The starting design is an antibody Fv, modelled with its heavy- and light-chain loops across a helical face of the target, a DUF6457 domain-containing protein from Cellulomonas.

Starting design: VH: QVQLQESGPGLVKPSETLSLTCTVSGGVSVSDRNEWGWIRQPPGKGLEWIGSILSNGRTIYNPSLKSRVTISVDTSKNQFSLKMNSMTAADTAVYYCARGAIVTVYGEEPEASTYVDYWGQGTLVTVSS VL: QSALTQPPSVSGAPGQRVAISCTGSSANGEPLNPVHWYQQLPRTAPKLLIYGNSKRASGVPDRFSGSQSGTSASLVITGLQPEDEADYFCQSLDLKTSSLVFGTGTKVTVL

Target: MTDDPRRAPGADLPQWVDHITALLGVKRSRVDLDRLLDLSSEVAHGVARPAVPVTMFVAGLAAADLPADEVVALLDRVERAAVTWTAAGDDAPADGPA

Predicted starting complex, target first:
Amino acid sequence: MTDDPRRAPGADLPQWVDHITALLGVKRSRVDLDRLLDLSSEVAHGVARPAVPVTMFVAGLAAADLPADEVVALLDRVERAAVTWTAAGDDAPADGPA
Amino acid sequence: QVQLQESGPGLVKPSETLSLTCTVSGGVSVSDRNEWGWIRQPPGKGLEWIGSILSNGRTIYNPSLKSRVTISVDTSKNQFSLKMNSMTAADTAVYYCARGAIVTVYGEEPEASTYVDYWGQGTLVTVSS
Amino acid sequence: QSALTQPPSVSGAPGQRVAISCTGSSANGEPLNPVHWYQQLPRTAPKLLIYGNSKRASGVPDRFSGSQSGTSASLVITGLQPEDEADYFCQSLDLKTSSLVFGTGTKVTVL
Repeated sequence: MTDDPRRAPGADLPQWVDHITALLGVKRSRVDLDRLLDLSSEVAHGVARPAVPVTMFVAGLAAADLPADEVVALLDRVERAAVTWTAAGDDAPADGPA
Repeated sequence: QVQLQESGPGLVKPSETLSLTCTVSGGVSVSDRNEWGWIRQPPGKGLEWIGSILSNGRTIYNPSLKSRVTISVDTSKNQFSLKMNSMTAADTAVYYCARGAIVTVYGEEPEASTYVDYWGQGTLVTVSS
Repeated sequence: QSALTQPPSVSGAPGQRVAISCTGSSANGEPLNPVHWYQQLPRTAPKLLIYGNSKRASGVPDRFSGSQSGTSASLVITGLQPEDEADYFCQSLDLKTSSLVFGTGTKVTVL
């Protein structure tokens, strides 16, 4: 008998995305799952883990009614901000423009 | 003090690939949370942003150049690089490496934008047969 | 792709005031993103002058000032000095492409 297969945490995520997009009336093709997961990781690392759901909700509001290429640019702006984020009172102003 | 220095060949034949490197020094790392970019200026003309690479490796390119541009980073050498395929005479320019930064302007609504806080000295690249 | 238009040249005598406009082009007439300014002295790299519409970079004299309203931004130089003779470029962020967009450039001549 073959070993019982094990599912990694989140193995059902693509099926969940199929379900939630159908439930809420969003075309599945509008959701780039891999990009959103990568971006969420950058927000968690660069800002904070609790910032992820807030950021993704704000990005969703801003992305409504945008064409696909402008959604890509929007997500690029989010990623640019997350990667370059410094906490309030951090060293960014000290190493700012000469 | 952040310092950026371009290096690479000053002459490229038509249809060939340009390869430039920017060396970052002055107590900062390409791995630091920054944006690293390339900007060019044809002789006697204006500035054109080519693209940027973020410290996590994500690239953002000028849509008009995207099909022939690759920007990469080498953390072990504290460098980032530009490759541009299919060079033509129209690509003759001074090429600058640059560091990008974000500012938020607080008025009635907050607005954020990206600017360039440090520029390299520039290197002239001539495309000639 | 959004364009930022500047006058090709402006001139003034030492001590005078010059202003450089930077005007965005948008199908919607939307306001400009915050505008940044660079000074490029002859045969040198550009240098940051003003960022975030009106903030001076370190070491920039207060005779340089910037402002933005609607689809236009302005760089003003008061008390014009011979060393101010340079090219000046505005720059903004095009939100639709995440691109840095530079203005067409203005040559300032000191008479």

Binder residues carry the prefix H: or L: and are numbered sequentially along each chain, not by an antibody scheme; target residues have no prefix. CDR-H2 lies against Asp76, Glu79, Arg80 and Val83, H:Glu35 forms a salt bridge with Arg80, and CDR-L3 meets Glu70, Ala73 and Arg77. Pro97, in the target's tail, rests between CDR-H3 and the light chain.

All structures and effects described here are computed, not measured. Each step edits the template, meaning the best design so far, and is compared with it.

## Step 1: CDR-H2 and CDR-H3

H:N56S with H:D117L raises predicted affinity. H:Ser56 keeps the asparagine's hydrogen bond to Glu79, though not its bond to Glu42 or its contact with Val83, and H:Arg58 loses its salt bridge to Glu79. H:Leu117 packs against Gly96 as well as Pro97. Leucine plausibly suits this uncharged stretch better than aspartate, but the two effects cannot be separated. Both edits enter the template.

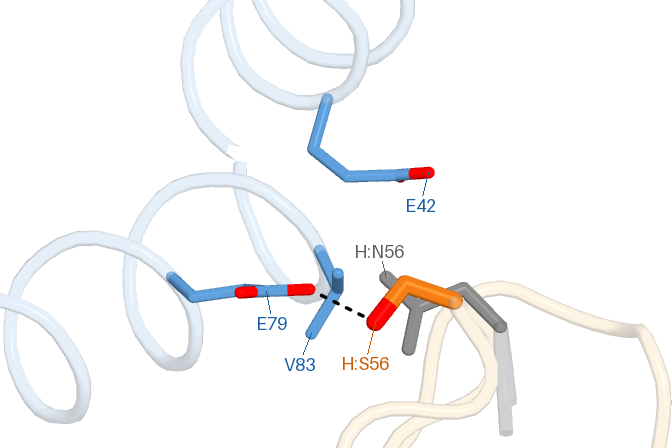
H:N56S beside Glu42, Glu79 and Val83, with the old side chain gray, the new one orange and target residues blue. Each close-up shows one of several predicted models, with close polar atoms joined by dashes; the text follows the consensus of the predictions, so the two can differ.

## Step 2: CDR-H1 and CDR-L3

The variant carrying H:R33Y and L:T97N loses much of the template's predicted binding strength. H:Arg33 hydrogen-bonds to the backbone of Gly46, Ala82 and Trp85, a set of bonds tyrosine is poorly equipped to reproduce, while L:Thr97 only grazes Ala73. The variant cannot be placed reliably, so the cause is uncertain, and it is discarded.

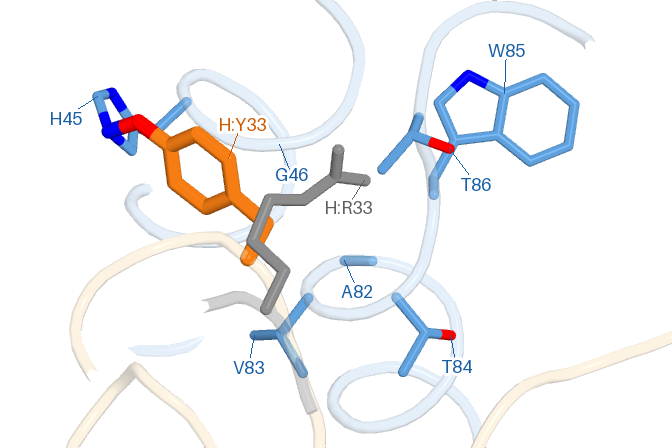
H:R33Y near Gly46, Ala82, Val83 and Trp85.

## Step 3: CDR-H2 and CDR-L3

H:I60M and L:L95I are expected to make the Fv bind less well. H:Met60 still lies against Asp76 and Arg80, and L:Ile95 retains the packing and backbone hydrogen bond to Arg77. These unchanged contacts do not explain the loss. Neither edit is kept.

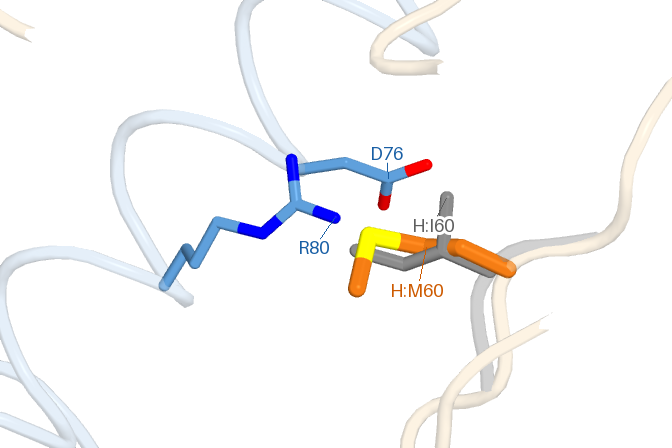
H:I60M beside Asp76 and Arg80.

## Step 4: CDR-H1 and CDR-H3

With H:E35P and H:Y115M, modelled binding moves sharply downward. No dependable pose emerges, and the template stands. Proline removes the carboxylate that pairs with Arg80 and restricts the backbone, while methionine replaces a ring stacked against Pro97. Either change could be responsible.

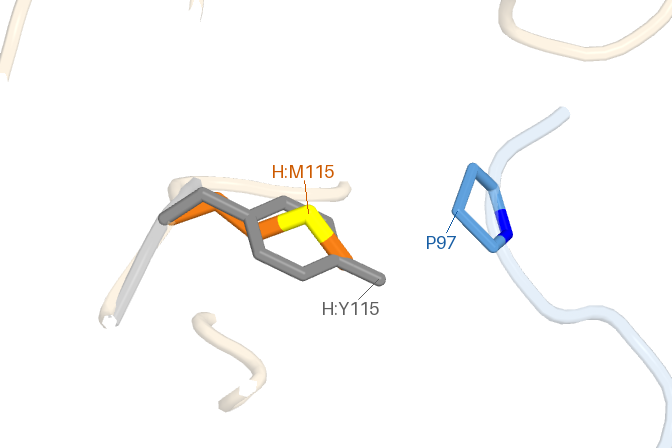
H:Y115M near Pro97, with the variant laid onto the earlier design's pose.

## Step 5: CDR-L2 and CDR-L3

Once L:S58I and L:S98P are in the sequence, predicted affinity is far lower. L:Ser58 only brushes Pro97 and Ala98, whereas L:Ser98 hydrogen-bonds to the Ala73 backbone and, through its own backbone, to Arg80. Proline may distort that loop, but the variant's pose is too uncertain to tell. Both serines stay.

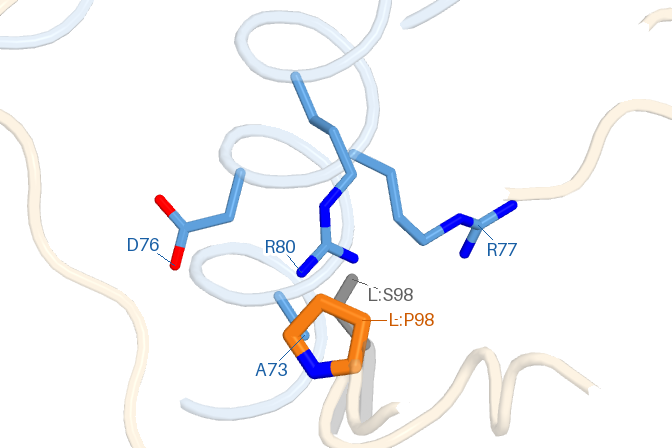
L:S98P near Ala73, Asp76, Arg77 and Arg80.

## Step 6: CDR-H2 and CDR-L2

H:S55M with L:S58G lowers predicted affinity. H:Met55 packs against Val83, which serine scarcely reaches, and L:Gly58 keeps only a faint contact with Pro97. The added packing evidently does not ensure a gain, and the contacts offer no clear cause. The pair is dropped.

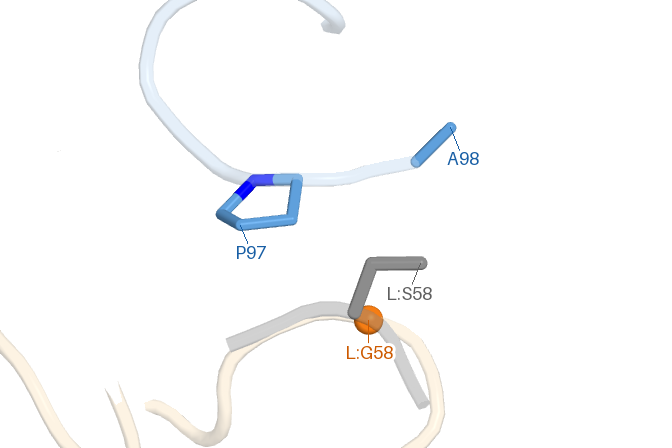
L:S58G beside Pro97 and Ala98.

## Step 7: CDR-H3 and CDR-L3

The interaction made by the H:T114S and L:L100F variant gains strength in the model. Position H:114 remains at the fringe of Arg80, while L:Phe100 packs against this arginine, which leucine only skims. An aromatic ring is a natural partner for a guanidinium group, but this pair does not establish which edit helps. Both are carried forward.

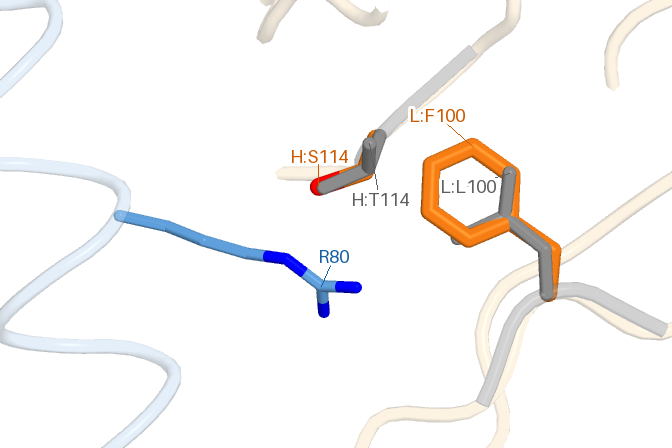
L:L100F and H:T114S around Arg80.

## Step 8: CDR-H2 and CDR-L3

H:S52N and L:T97S are predicted to make binding much worse. The original residues have only marginal contacts, H:Ser52 with Arg80 and L:Thr97 with Ala73. Asparagine might crowd the space around Arg80, though no credible pose is available to check this. The template is unchanged.

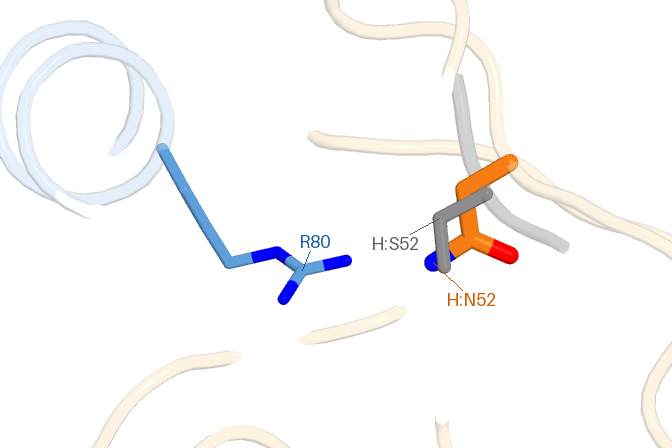
H:S52N near Arg80.

## Step 9: CDR-H1 and CDR-L2

For H:R33G with L:S58T, the computed direction of binding is downward. H:Gly33 gives up the arginine's hydrogen bonds to the Ala82 and Val83 backbone and its packing on Val83. L:Thr58 stays peripheral to the tail, although L:Ala57 now meets Pro97. The missing arginine is the likelier cause, consistent with step 2, and both edits are set aside.

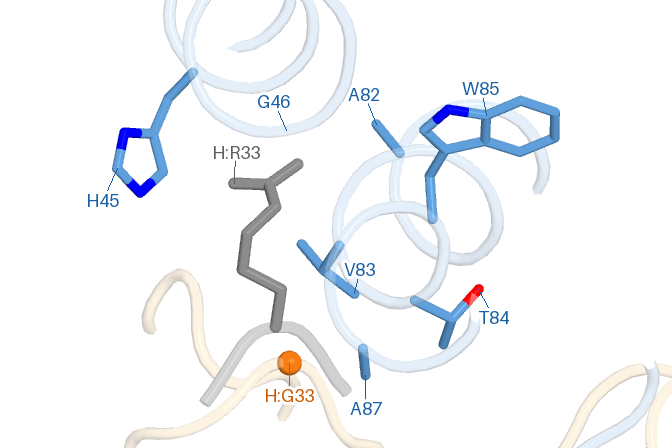
H:R33G near Ala82, Val83, Thr84 and Trp85.

## Step 10: CDR-H2 and CDR-L3

With H:L54I and L:L93A in place, expected affinity is far lower. H:Ile54 keeps Glu79 and Val83 but loses Arg80, and L:Ala93 no longer reaches Arg77. H:Ile60 also leaves Arg80, and L:Ser98 no longer packs on Ala73. Added salt bridges, H:Arg58 to Glu79 and L:Lys55 to Asp91, do not compensate, suggesting that close packing around the helix's arginines matters more. Both leucines remain.

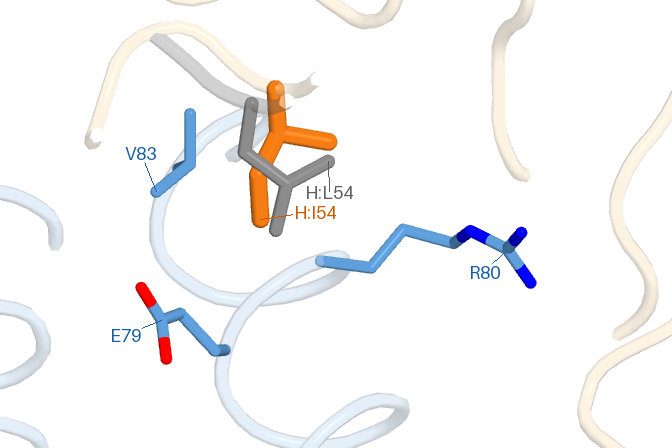
H:L54I beside Glu79, Arg80 and Val83.

## Step 11: CDR-H2 and CDR-L2

H:I60K with L:S58Q greatly reduces predicted affinity. H:Ile60 lies against Asp76 and Arg80, and L:Ser58 skirts the tail from Ala94 to Gly96. Lysine could pair with the aspartate but would also bring positive charge near Arg80, a possible conflict that the unresolved pose cannot confirm. Neither edit is adopted.

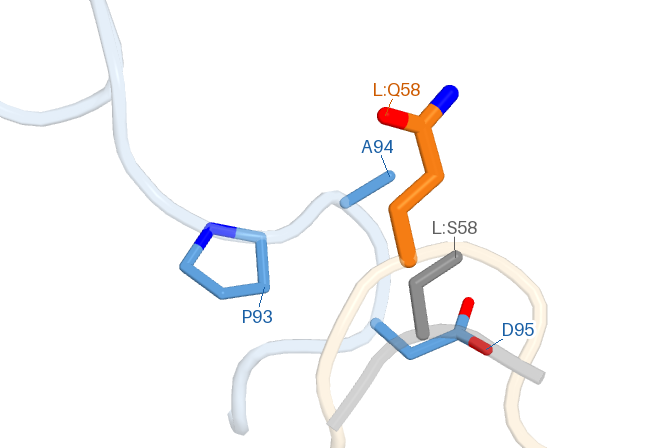
L:S58Q near Pro93, Ala94 and Asp95.

## Step 12: CDR-H1 and CDR-L3

The H:N34Y and L:S98A variant gains predicted strength over the template. H:Tyr34 remains peripheral to Val83 and Thr84, now also brushing Asp91. L:Ala98 loses the hydroxyl's bond to Ala73 but packs on both Ala73 and Arg77 and keeps the backbone bond to Arg80. A methyl group may suit this spot, although credit cannot be divided. Elsewhere, L:Tyr51 gains a hydrogen bond to the Pro93 backbone and H:Ile60 leaves Arg80. Both edits join the template.

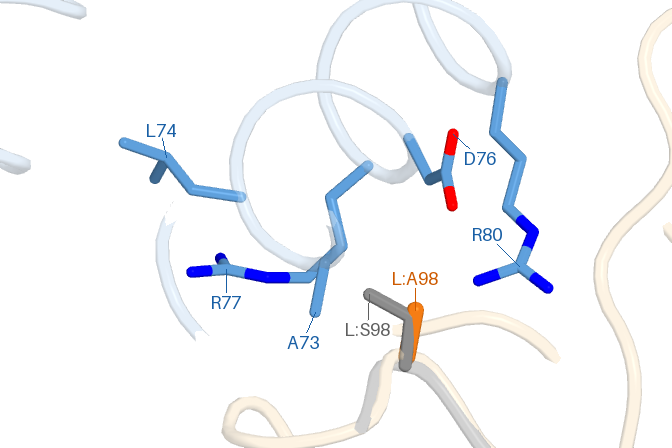
L:S98A beside Ala73, Arg77 and Arg80.

## Step 13: CDR-H3 and CDR-L3

H:E108D and L:F100L are expected to make little difference to binding. Neither acid at H:108 holds a steady target contact, and in this template phenylalanine, like leucine, only grazes Arg80. The ring therefore seems dispensable, as does the L:Tyr51 bond to Pro93, which disappears. The template is retained.

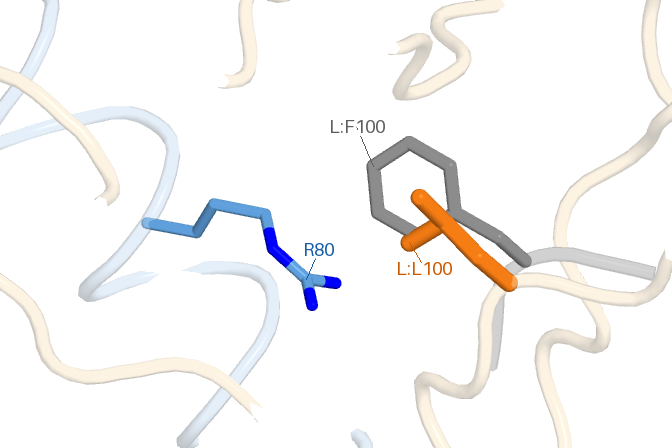
L:F100L beside Arg80.

## Step 14: CDR-L1 and the light-chain framework

L:N28D with L:Y51F leaves modelled binding about level. Position L:28 has no steady contact before or after. L:Phe51 loses both the hydrogen bond and the packing against Pro93, again suggesting that this contact contributes little. The edits are not carried forward.

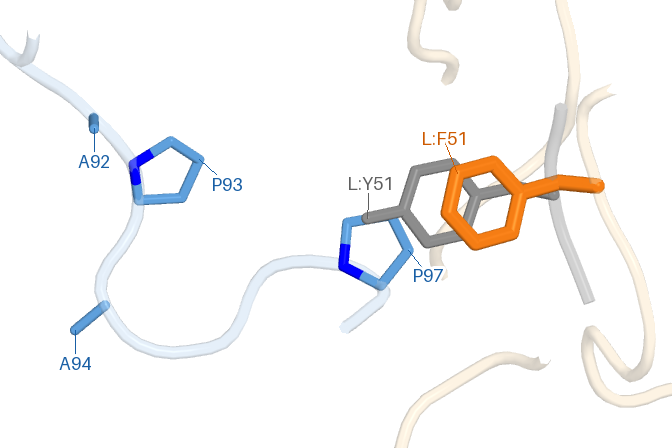
L:Y51F near Ala92, Pro93, Ala94 and Pro97.

## Step 15: CDR-H3 and the light-chain framework

Once H:Y115N and L:Y51W are introduced, predicted affinity is much lower. Both tyrosines pack against Pro93 in the template. Asparagine removes one ring and tryptophan enlarges the other, which may disrupt the surface that receives the tail. The variant has no trustworthy pose and is rejected.

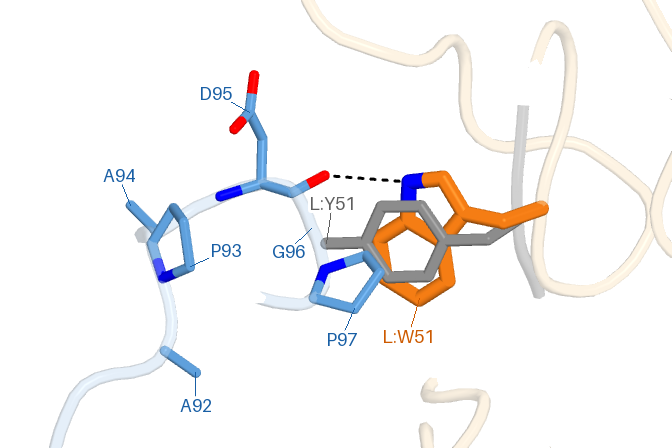
L:Y51W near the tail from Ala92 to Pro97.

## Step 16: CDR-H3 and CDR-L2

H:Y115A with L:S58G lowers predicted affinity. H:Ala115 loses Pro93, L:Gly58 trades packing on Gly96 for a backbone hydrogen bond with Pro97, and the pose shifts. H:Ile102 leaves Arg80 and Ala81 for Pro93, while H:Arg99 pairs with Asp95 and H:Val105 meets Thr86. These new contacts apparently fail to replace those lost, and the template stays.

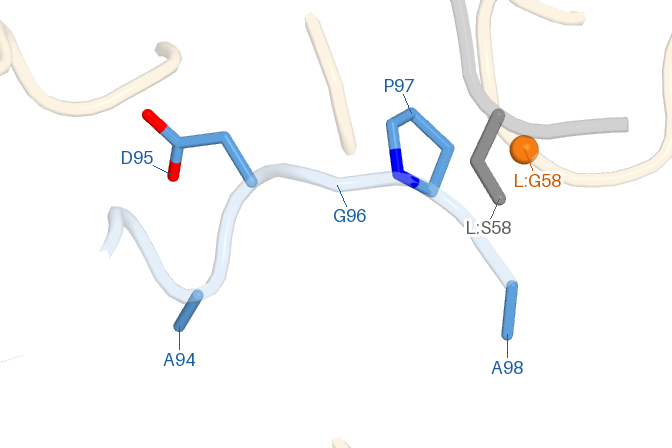
L:S58G near the tail from Ala94 to Ala98.

## Step 17: CDR-L1 and CDR-L3

The L:N28D and L:F100L variant roughly keeps the template's predicted strength. L:Asp28 stays clear of the target, L:Leu100 skims Arg80, and the L:Tyr51 bond to Pro93 again lapses without evident cost. This agrees with steps 13 and 14, and neither edit is kept.

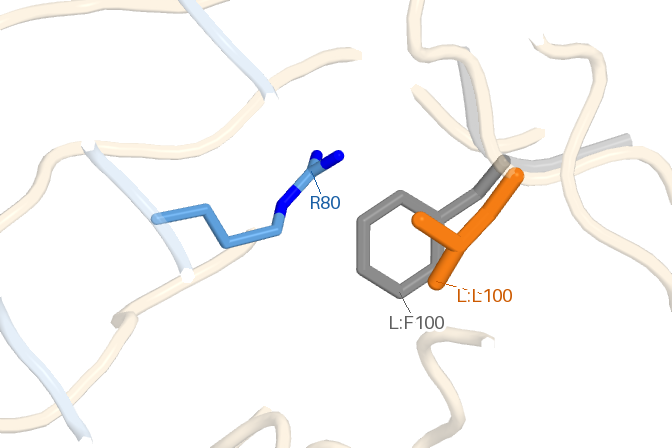
L:F100L next to Arg80.

## The resulting design

The best design is that of step 12, carrying H:N34Y, H:N56S, H:T114S, H:D117L, L:S98A and L:L100F. It is predicted to bind far better than the start, with moderate confidence in the interface.

Final design: VH: QVQLQESGPGLVKPSETLSLTCTVSGGVSVSDRYEWGWIRQPPGKGLEWIGSILSSGRTIYNPSLKSRVTISVDTSKNQFSLKMNSMTAADTAVYYCARGAIVTVYGEEPEASSYVLYWGQGTLVTVSS VL: QSALTQPPSVSGAPGQRVAISCTGSSANGEPLNPVHWYQQLPRTAPKLLIYGNSKRASGVPDRFSGSQSGTSASLVITGLQPEDEADYFCQSLDLKTASFVFGTGTKVTVL

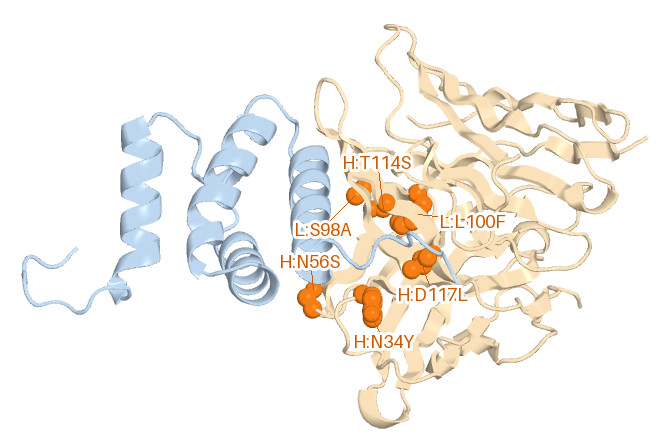
The final complex, with the target pale blue, the binder pale orange and side chains that differ from the start as orange spheres.

## What the target asks of a binder

Because edits come in pairs, preferences at single positions remain inferences. The predictions favor close packing along the helix from Ala73 to Val83, centred on Arg80. That arginine takes an acid at H:35 and aliphatic side chains at H:54 (leucine) and H:102 (isoleucine). Leucines at L:93 and L:95 suit Arg77, isoleucine at H:60 suits Asp76, and alanine fits at L:98. Polar support comes from H:Arg33 bonding to the backbone near Val83, H:Ser56 to Glu79 and H:Arg58 to Asp76. At the tail, the favored design sets tyrosine at H:115 and leucine at H:117 against the prolines.

The predictions disfavor variants that replace H:Arg33, H:Tyr115 or L:Ser58, put proline at H:35 or L:98, enlarge H:52 or L:51, or add positive charge at H:60. They tolerate conservative changes at L:28, L:100 and H:108, and loss of the L:51 hydroxyl. New salt bridges at the margins do not appear to repay lost packing on the helix.